# A nanobody against a helical face of a bacterial transcriptional regulator

The nanobody covered a mostly helical surface of its target, a DNA-binding transcriptional regulator from Pseudomonadota. Leucines and alanines made much of this surface apolar, and glycine-containing loops lay alongside. Every structure here was computed, and every effect on binding was estimated from a predicted interface rather than measured.

Target sequence: MKRRHIEPEVDSDRAERLLCEALLALRSVEEMRAFLADLCTPAERESMRDRWSVVPHLLGGEPYWQIHEATAVSITTIGRVARSLEQGAGGYALAAARMQAKPRTARASGKRARGAAS

Starting nanobody: QLQLVESGGGLVQAGGSLRLSCTASGSVISMGWFRQGPGKEREFVAYITIARGITYYADSVKGRFTISRDNAKNTLYLQMNSLKSEDTAVYYCAAYFSSGRPTLVWGKGTRVTVSS

The two are predicted to dock like this:
């Protein structure tokens, strides 16, 4: 059943900016998970997780069939993510690069035993 | 192989300018600059997409820094104007290459020191 619509107070560009500001206000994975659970349906969350899960594999140079086996993401979706990495706005590449810019091992001089750290 | 070679770092007085360069050894999808200041984590500075030329800047450098690219020379530039002591850092070039090979490649970094 279609709901009655009124004109929104802000245009779509401003509304998207406000959403992004809300996302940037969150300070932890736990807070982000809560926000996404409220914002999105389970199917929307699954779609977003699928697309992101493919990004590291593509950056690692893995063939699509191997990515499909590792992630269960369709070949069509893998191809779309690959096109976005190559020809899109750069959001995936920027996010991945920023995550790599914060290495967990470079700051601390004290090492923990490999495989025993948790 | 896949390499990024940075240059242009040095010592400069506050209010001054520097231009950093980064030359890539192969075809790239996107390139950017990151920096790591004393006692700080590595942070984003500026980024550019090659196919569409879309640029992104950290808020702390907007209006002062300009990222650009010379496609013929496969070279990324960062023009840094109105430098502040807070800009003191090792600046790293980073890129994704389109060769279908390895992932994000980092340069070795070039040191920028801004004295007051």
């Amino acid at each position: 059943m279609k709901r009655r619509h009124i004109e929104p107070e802000v245009d779509s560009d401003r509304a998207e900016r406000l959403l992004c500001e809300a996302l940037l206000a969150l300070r932890s994975v736990e807070e982000m998970r809560a926000f996404l659970a409220d914002l999105c349906t389970p199917a929307e969350r699954e779609s977003m997780r699928d697309r992101w899960s493919v990004v590291p594999h593509l950056l690692g140079g893995e063939p699509y069939w191997q990515i499909h086996e590792a992630t269960a993401v369709s070949i069509t979706t893998i191809g779309r993510v690959a096109r976005s990495l190559e020809q899109g706005a750069g959001g995936y590449a920027l996010a991945a690069a920023r995550m790599q810019a914060k290495p967990r091992t470079a700051r601390a001089s004290g090492k923990r035993a490999r495989g025993a750290a948790s | 192989q896949l390499q990024l070679v940075e240059s242009g770092g040095g010592l400069v007085q506050a209010g001054g300018s520097l231009r950093l360069s980064c030359t890539a050894s192969g075809s790239v999808i996107s390139m950017g600059w990151f920096r790591q200041g004393p006692g700080k984590e590595r942070e984003f500075v500026a980024y550019i997409t090659i196919a569409r030329g879309i640029t992104y800047y950290a808020d702390s450098v907007k209006g002062r820094f300009t990222i650009s690219r010379d496609n013929a020379k496969n070279t990324l530039y960062l023009q840094m104007n109105s430098l502040k002591s807070e800009d003191t850092a090792v600046y790293y070039c980073a890129a994704y290459f389109s060769s279908g090979r390895p992932t994000l490649v980092w340069g070795k970094g070039t040191r920028v020191t801004v004295s007051s």

Residues are numbered sequentially along each chain, without an antibody numbering scheme. Initially, nanobody residues F34, F44, Y47, L104 and W106 lay along the target helix spanning A93 to A101. Nanobody I54 and Y56 met target A89, I29 reached target E86, and Y96 rested on target L59. Each mutant was compared with the parent, meaning the best design up to that point.

## The rim loops and the A93–A101 helix

T49V+R101F was predicted to be damaging. T49, in CDR2, had only grazed target A89 and G90, and R101, in CDR3, had brushed target L59 to G61. The mutant could not be placed with confidence, and such faint original contacts did not explain why.

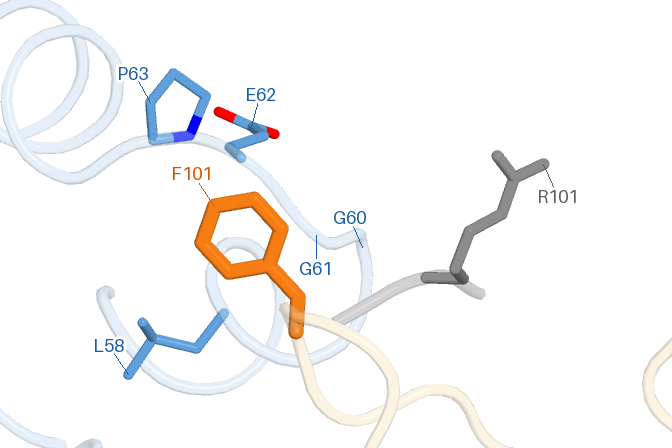
R101F laid onto the parent's pose, with the old side chain gray, the new one orange, and target L58 and G60 to P63 blue. These views use one predicted model apiece and draw its polar contacts as dashes; the discussion ignores those that don't recur across predictions.

I29K+T103Y was predicted to be tolerated, with no real gain, so the parent stayed. In CDR1, lysine exchanged the isoleucine's packing against target E86 for a hydrogen bond to the backbone of target L58. CDR3 position 103 remained marginal, skimming target Q100 instead of L59.

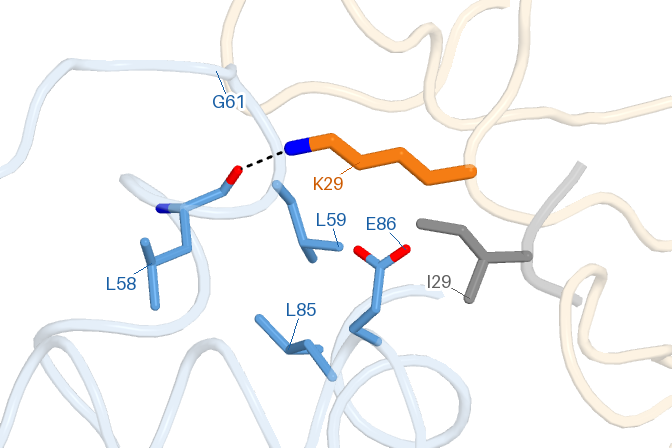
I29K near target L58, L59, L85 and E86.

On its own, L104E was damaging in the prediction. This leucine, late in CDR3, had lain against target A97 and Q100, and with glutamate no reliable pose emerged. A carboxylate is costly to strip of water, and probably suited this largely apolar patch poorly.

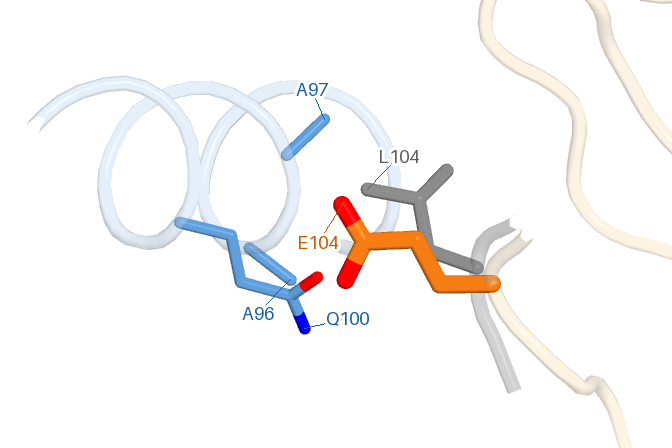
L104E laid onto the parent's pose beside target A96, A97 and Q100.

The prediction for Y47N+G100L was also damaging. Y47, in the framework just before CDR2, had covered target A93 and L94, whereas G100 in CDR3 hardly reached target G61. The mutant's position was uncertain. Losing the ring was a plausible cause, although replacing a loop glycine could also have mattered.

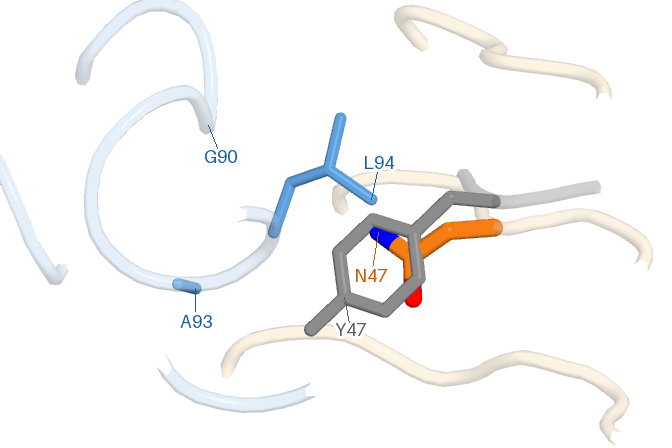
Y47N with target G90, A93 and L94.

I29S+L104E was predicted to be damaging too. It replaced the side chains that had met target E86, A97 and Q100, and gave no dependable complex. Since L104E had been harmful alone, the result said little about the serine.

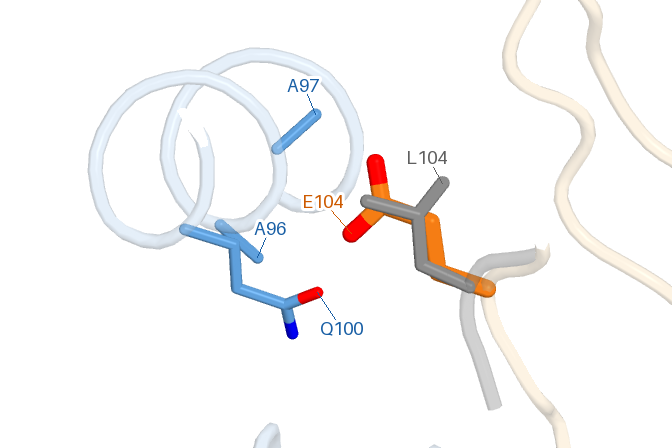
L104E from the double mutant, laid onto the parent's pose by target A96, A97 and Q100.

R52K came out as tolerated in the prediction, level with the parent, and was not kept. The CDR2 arginine had hovered by target Q87, G88 and A89. Lysine kept the charge, leaned on target Q87 and hydrogen-bonded to its backbone, but the closer contact brought no evident benefit.

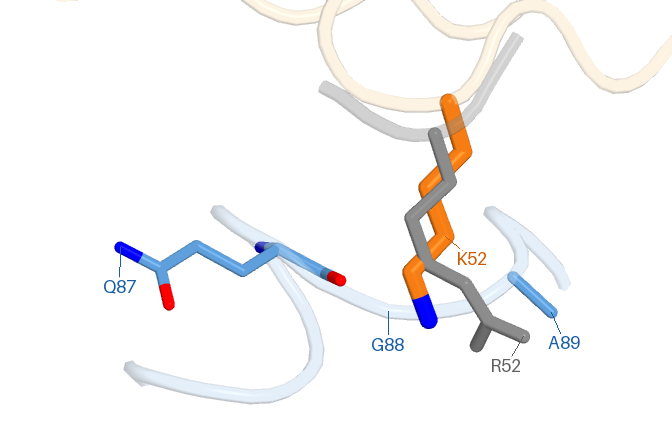
R52K beside target Q87, G88 and A89.

Together, Y47L+R52E were predicted to be damaging, leaving no trustworthy pose. Leucine might have covered target A93 and L94 less well than the flat tyrosine ring, or glutamate might have been unwelcome near the backbone carbonyls of target Q87 to A89. The two effects could not be separated.

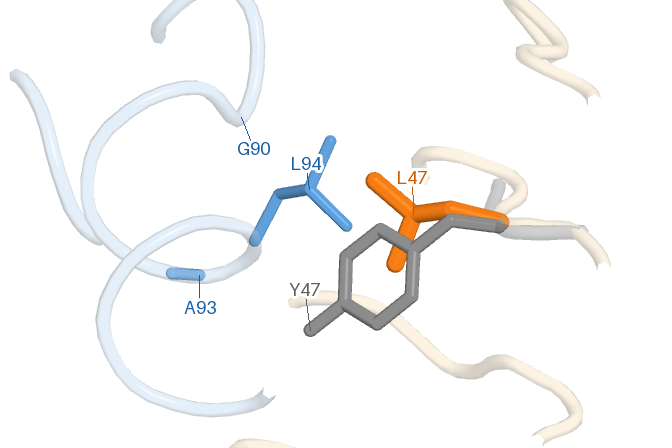
Y47L laid onto the parent's pose with target G90, A93 and L94.

## The patch around target L59 and L85

For T49I+Y96K, the predicted effect was damaging. T49 had sat loosely by target A89 and G90, and Y96, at the base of CDR3, against target L59. The mutant had no well-defined placement. A charge beside that leucine, or extra bulk by the target loop, could have been responsible.

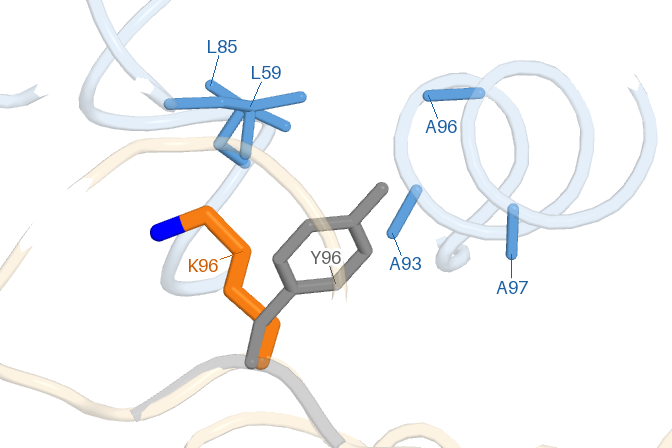
Y96K laid onto the parent's pose among target L59, L85, A93 and A97.

T49A+P102L was predicted to be advantageous and became the parent. Alanine, like threonine, only skirted the target loop around A89. In CDR3, proline had scarcely reached target L59, whereas leucine settled against L59, L85 and E86. Nanobody A51 also gained contact with target Q87, and R101 with target G61. Better coverage of the target's leucines was a reasonable explanation, though neither mutation was tested alone.

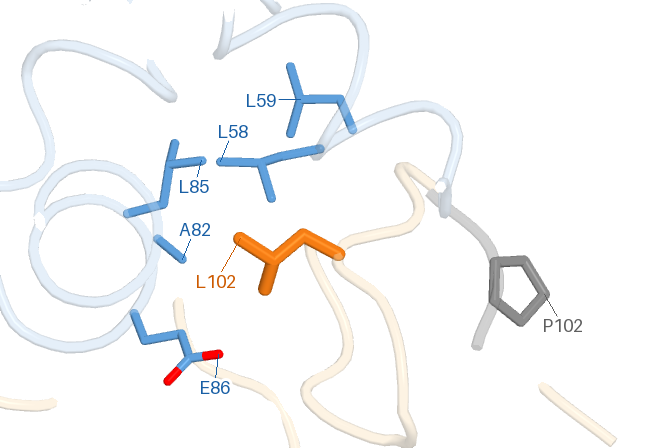
P102L, with the old nanobody laid onto the new pose, near target L58, L59, A82, L85 and E86.

Against this new parent, I29D+L104N was predicted to be severely damaging. I29 had rested on target E86 and L104 on target Q100, and the mutant could not be reliably positioned. Aspartate may have repelled the target glutamate, while asparagine offered the helix less apolar surface.

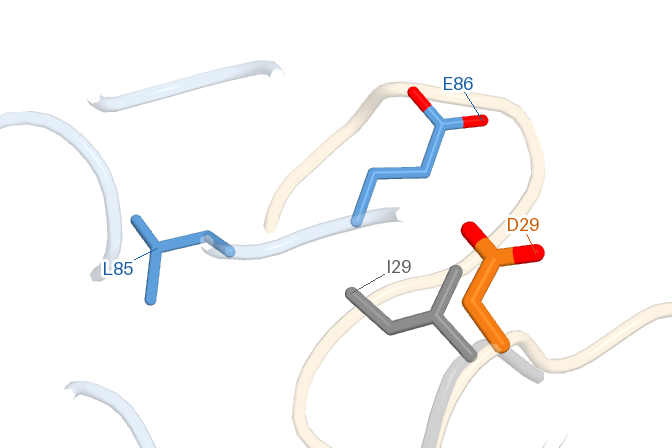
I29D beside target L85 and E86.

L102V was tolerated, with essentially no predicted change. The shorter valine held on to target L59 but gave up L85 and E86, suggesting that the longer reach was dispensable here. The parent kept its leucine.

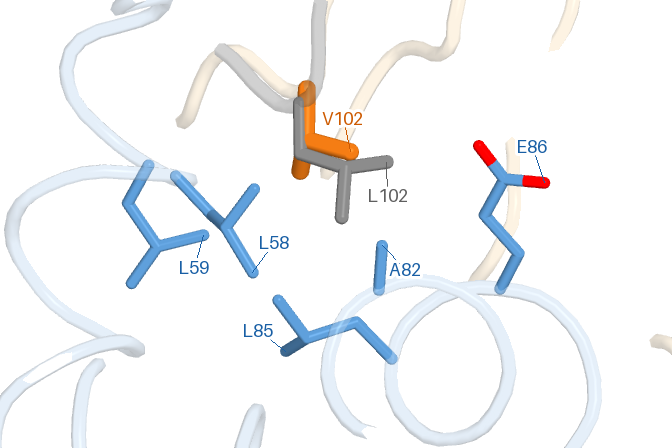
L102V with target L58, L59, A82, L85 and E86.

## The flanks of CDR2 and target A89–L94

I29A+Y47F was advantageous in the prediction, and both mutations were carried forward. Alanine still met target E86, phenylalanine still covered target A93 and L94, and nanobody A49 now sat snugly on target A89. Dropping the hydroxyl while keeping the ring may have suited this apolar site, but the smaller residue at 29 could equally have helped.

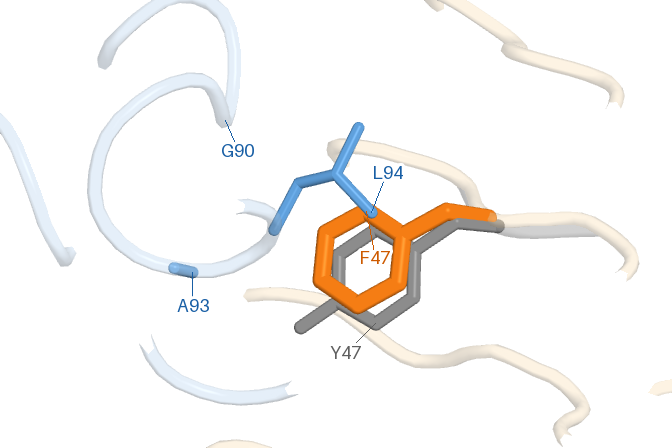
Y47F with target G90, A93 and L94.

A strongly damaging effect was predicted for Y56G+R101Y. Y56, just after CDR2, had hydrogen-bonded to the backbone of target A89 and leaned on L94. R101 had lain against target G61 and bonded to its backbone. No credible pose remained, perhaps because two separate anchors had been altered at once.

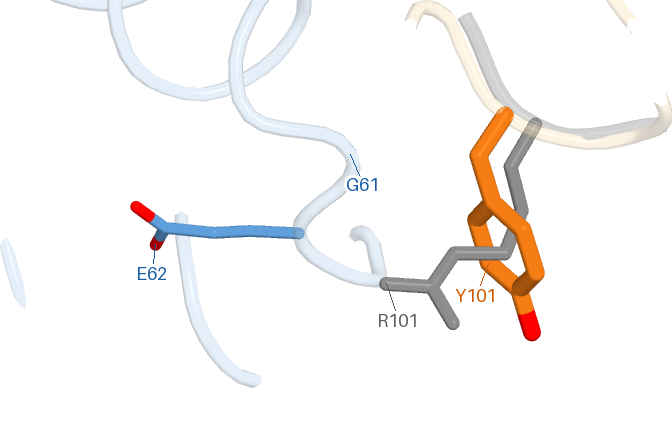
R101Y near target G61 and E62.

## The base of CDR3 and the interface edge

Y96V was predicted to be strongly advantageous and passed into the parent. Valine touched target L59 as tyrosine had, while nanobody R101 gained contact with target P63. That modest difference did not fully explain so large an effect. Possibly a compact apolar side chain let CDR3 seat more closely than the bulky ring had allowed.

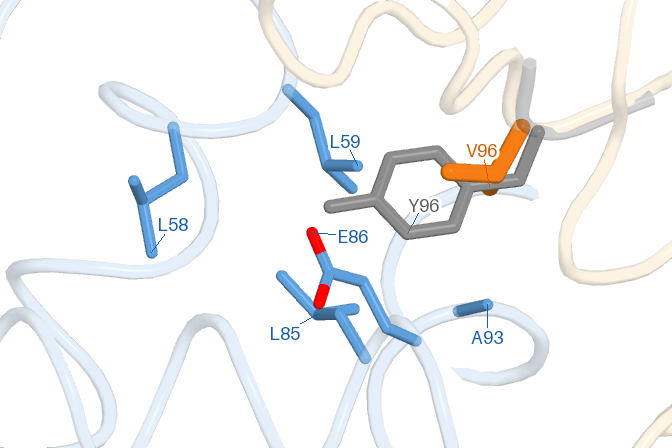
Y96V among target L58, L59, L85, E86 and A93.

With L104W, the predicted outcome was damaging. Tryptophan preserved the leucine's main-chain hydrogen bond with target L59 and its packing against L59 and A97, but lost Q100. Further away, nanobody F34 lost target R98 and A101, and F47 lost target L94. The large ring seemed to lever the framework off the helix.

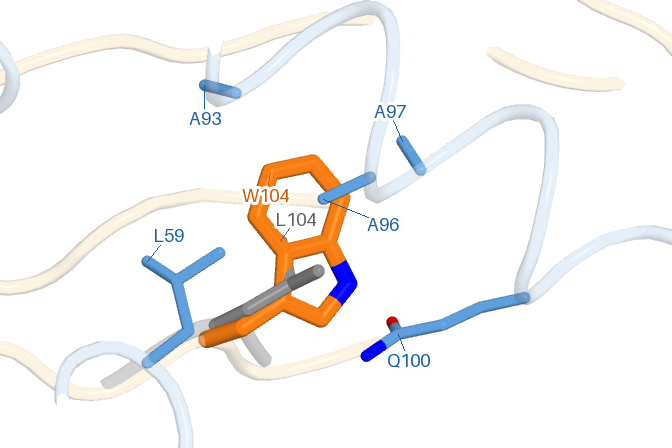
L104W with target L59, A93, A96, A97 and Q100.

In this background, R52K was again predicted to be tolerated, and it was not adopted. Both side chains lay against target G88, but this time arginine made the hydrogen bond to the target Q87 backbone and lysine did not. That bond apparently counted for little.

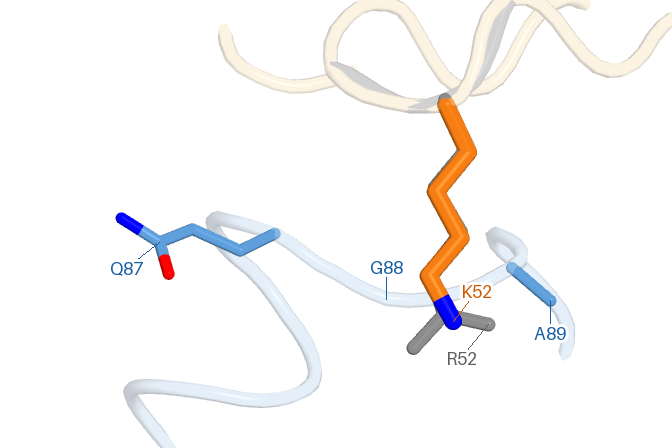
R52K near target Q87, G88 and A89.

T103M was neutral in the prediction, and threonine was retained. Either residue merely brushed the target between L58 and G61, consistent with a minor role for this side chain. Nanobody R52 meanwhile traded its hydrogen bond to target Q87 for simple packing.

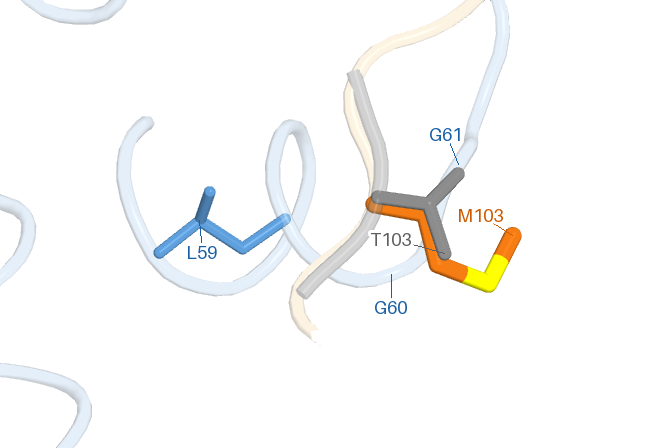
T103M beside target L59, G60 and G61.

## The whole interface

The best design carried I29A+Y47F+T49A+Y96V+P102L, and its predicted interface ranked far above that of the start.

Final nanobody: QLQLVESGGGLVQAGGSLRLSCTASGSVASMGWFRQGPGKEREFVAFIAIARGITYYADSVKGRFTISRDNAKNTLYLQMNSLKSEDTAVYYCAAVFSSGRLTLVWGKGTRVTVSS

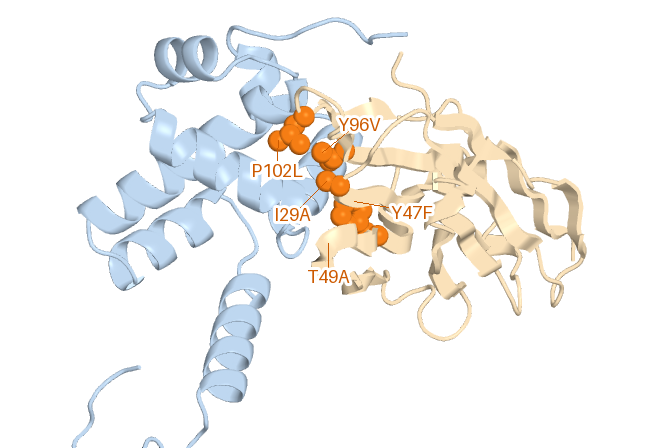
The final complex, with the target pale blue, the nanobody pale orange and the mutated side chains as orange spheres.

The predictions favored a binder that laid apolar side chains across the target's A93–A101 helix and its L59/L85 patch. Nanobody F34, F44, F47 and W106 supplied aromatic cover for the helix, with leucine at 104 bridging to target L59. The patch was best served by a compact valine at nanobody position 96 and by leucine or valine at 102. Around this core, nanobody Y56 and R101 hydrogen-bonded to the backbones of target A89 and G61, and the main chain of CDR3 paired with target L59 and G61.

Alanine suited nanobody positions 29 and 49, although it was only tried in double mutants. Position 52 accepted arginine or lysine, and 103 was permissive. The clearest things to avoid were a negative charge or a large ring at 104, and tyrosine's bulk at 96. Less certainly, since they came in pairs, the predictions disfavored losing the rings at 47 or 56, acids at 29 or 52, valine or isoleucine at 49, lysine at 96, and aromatics at 101.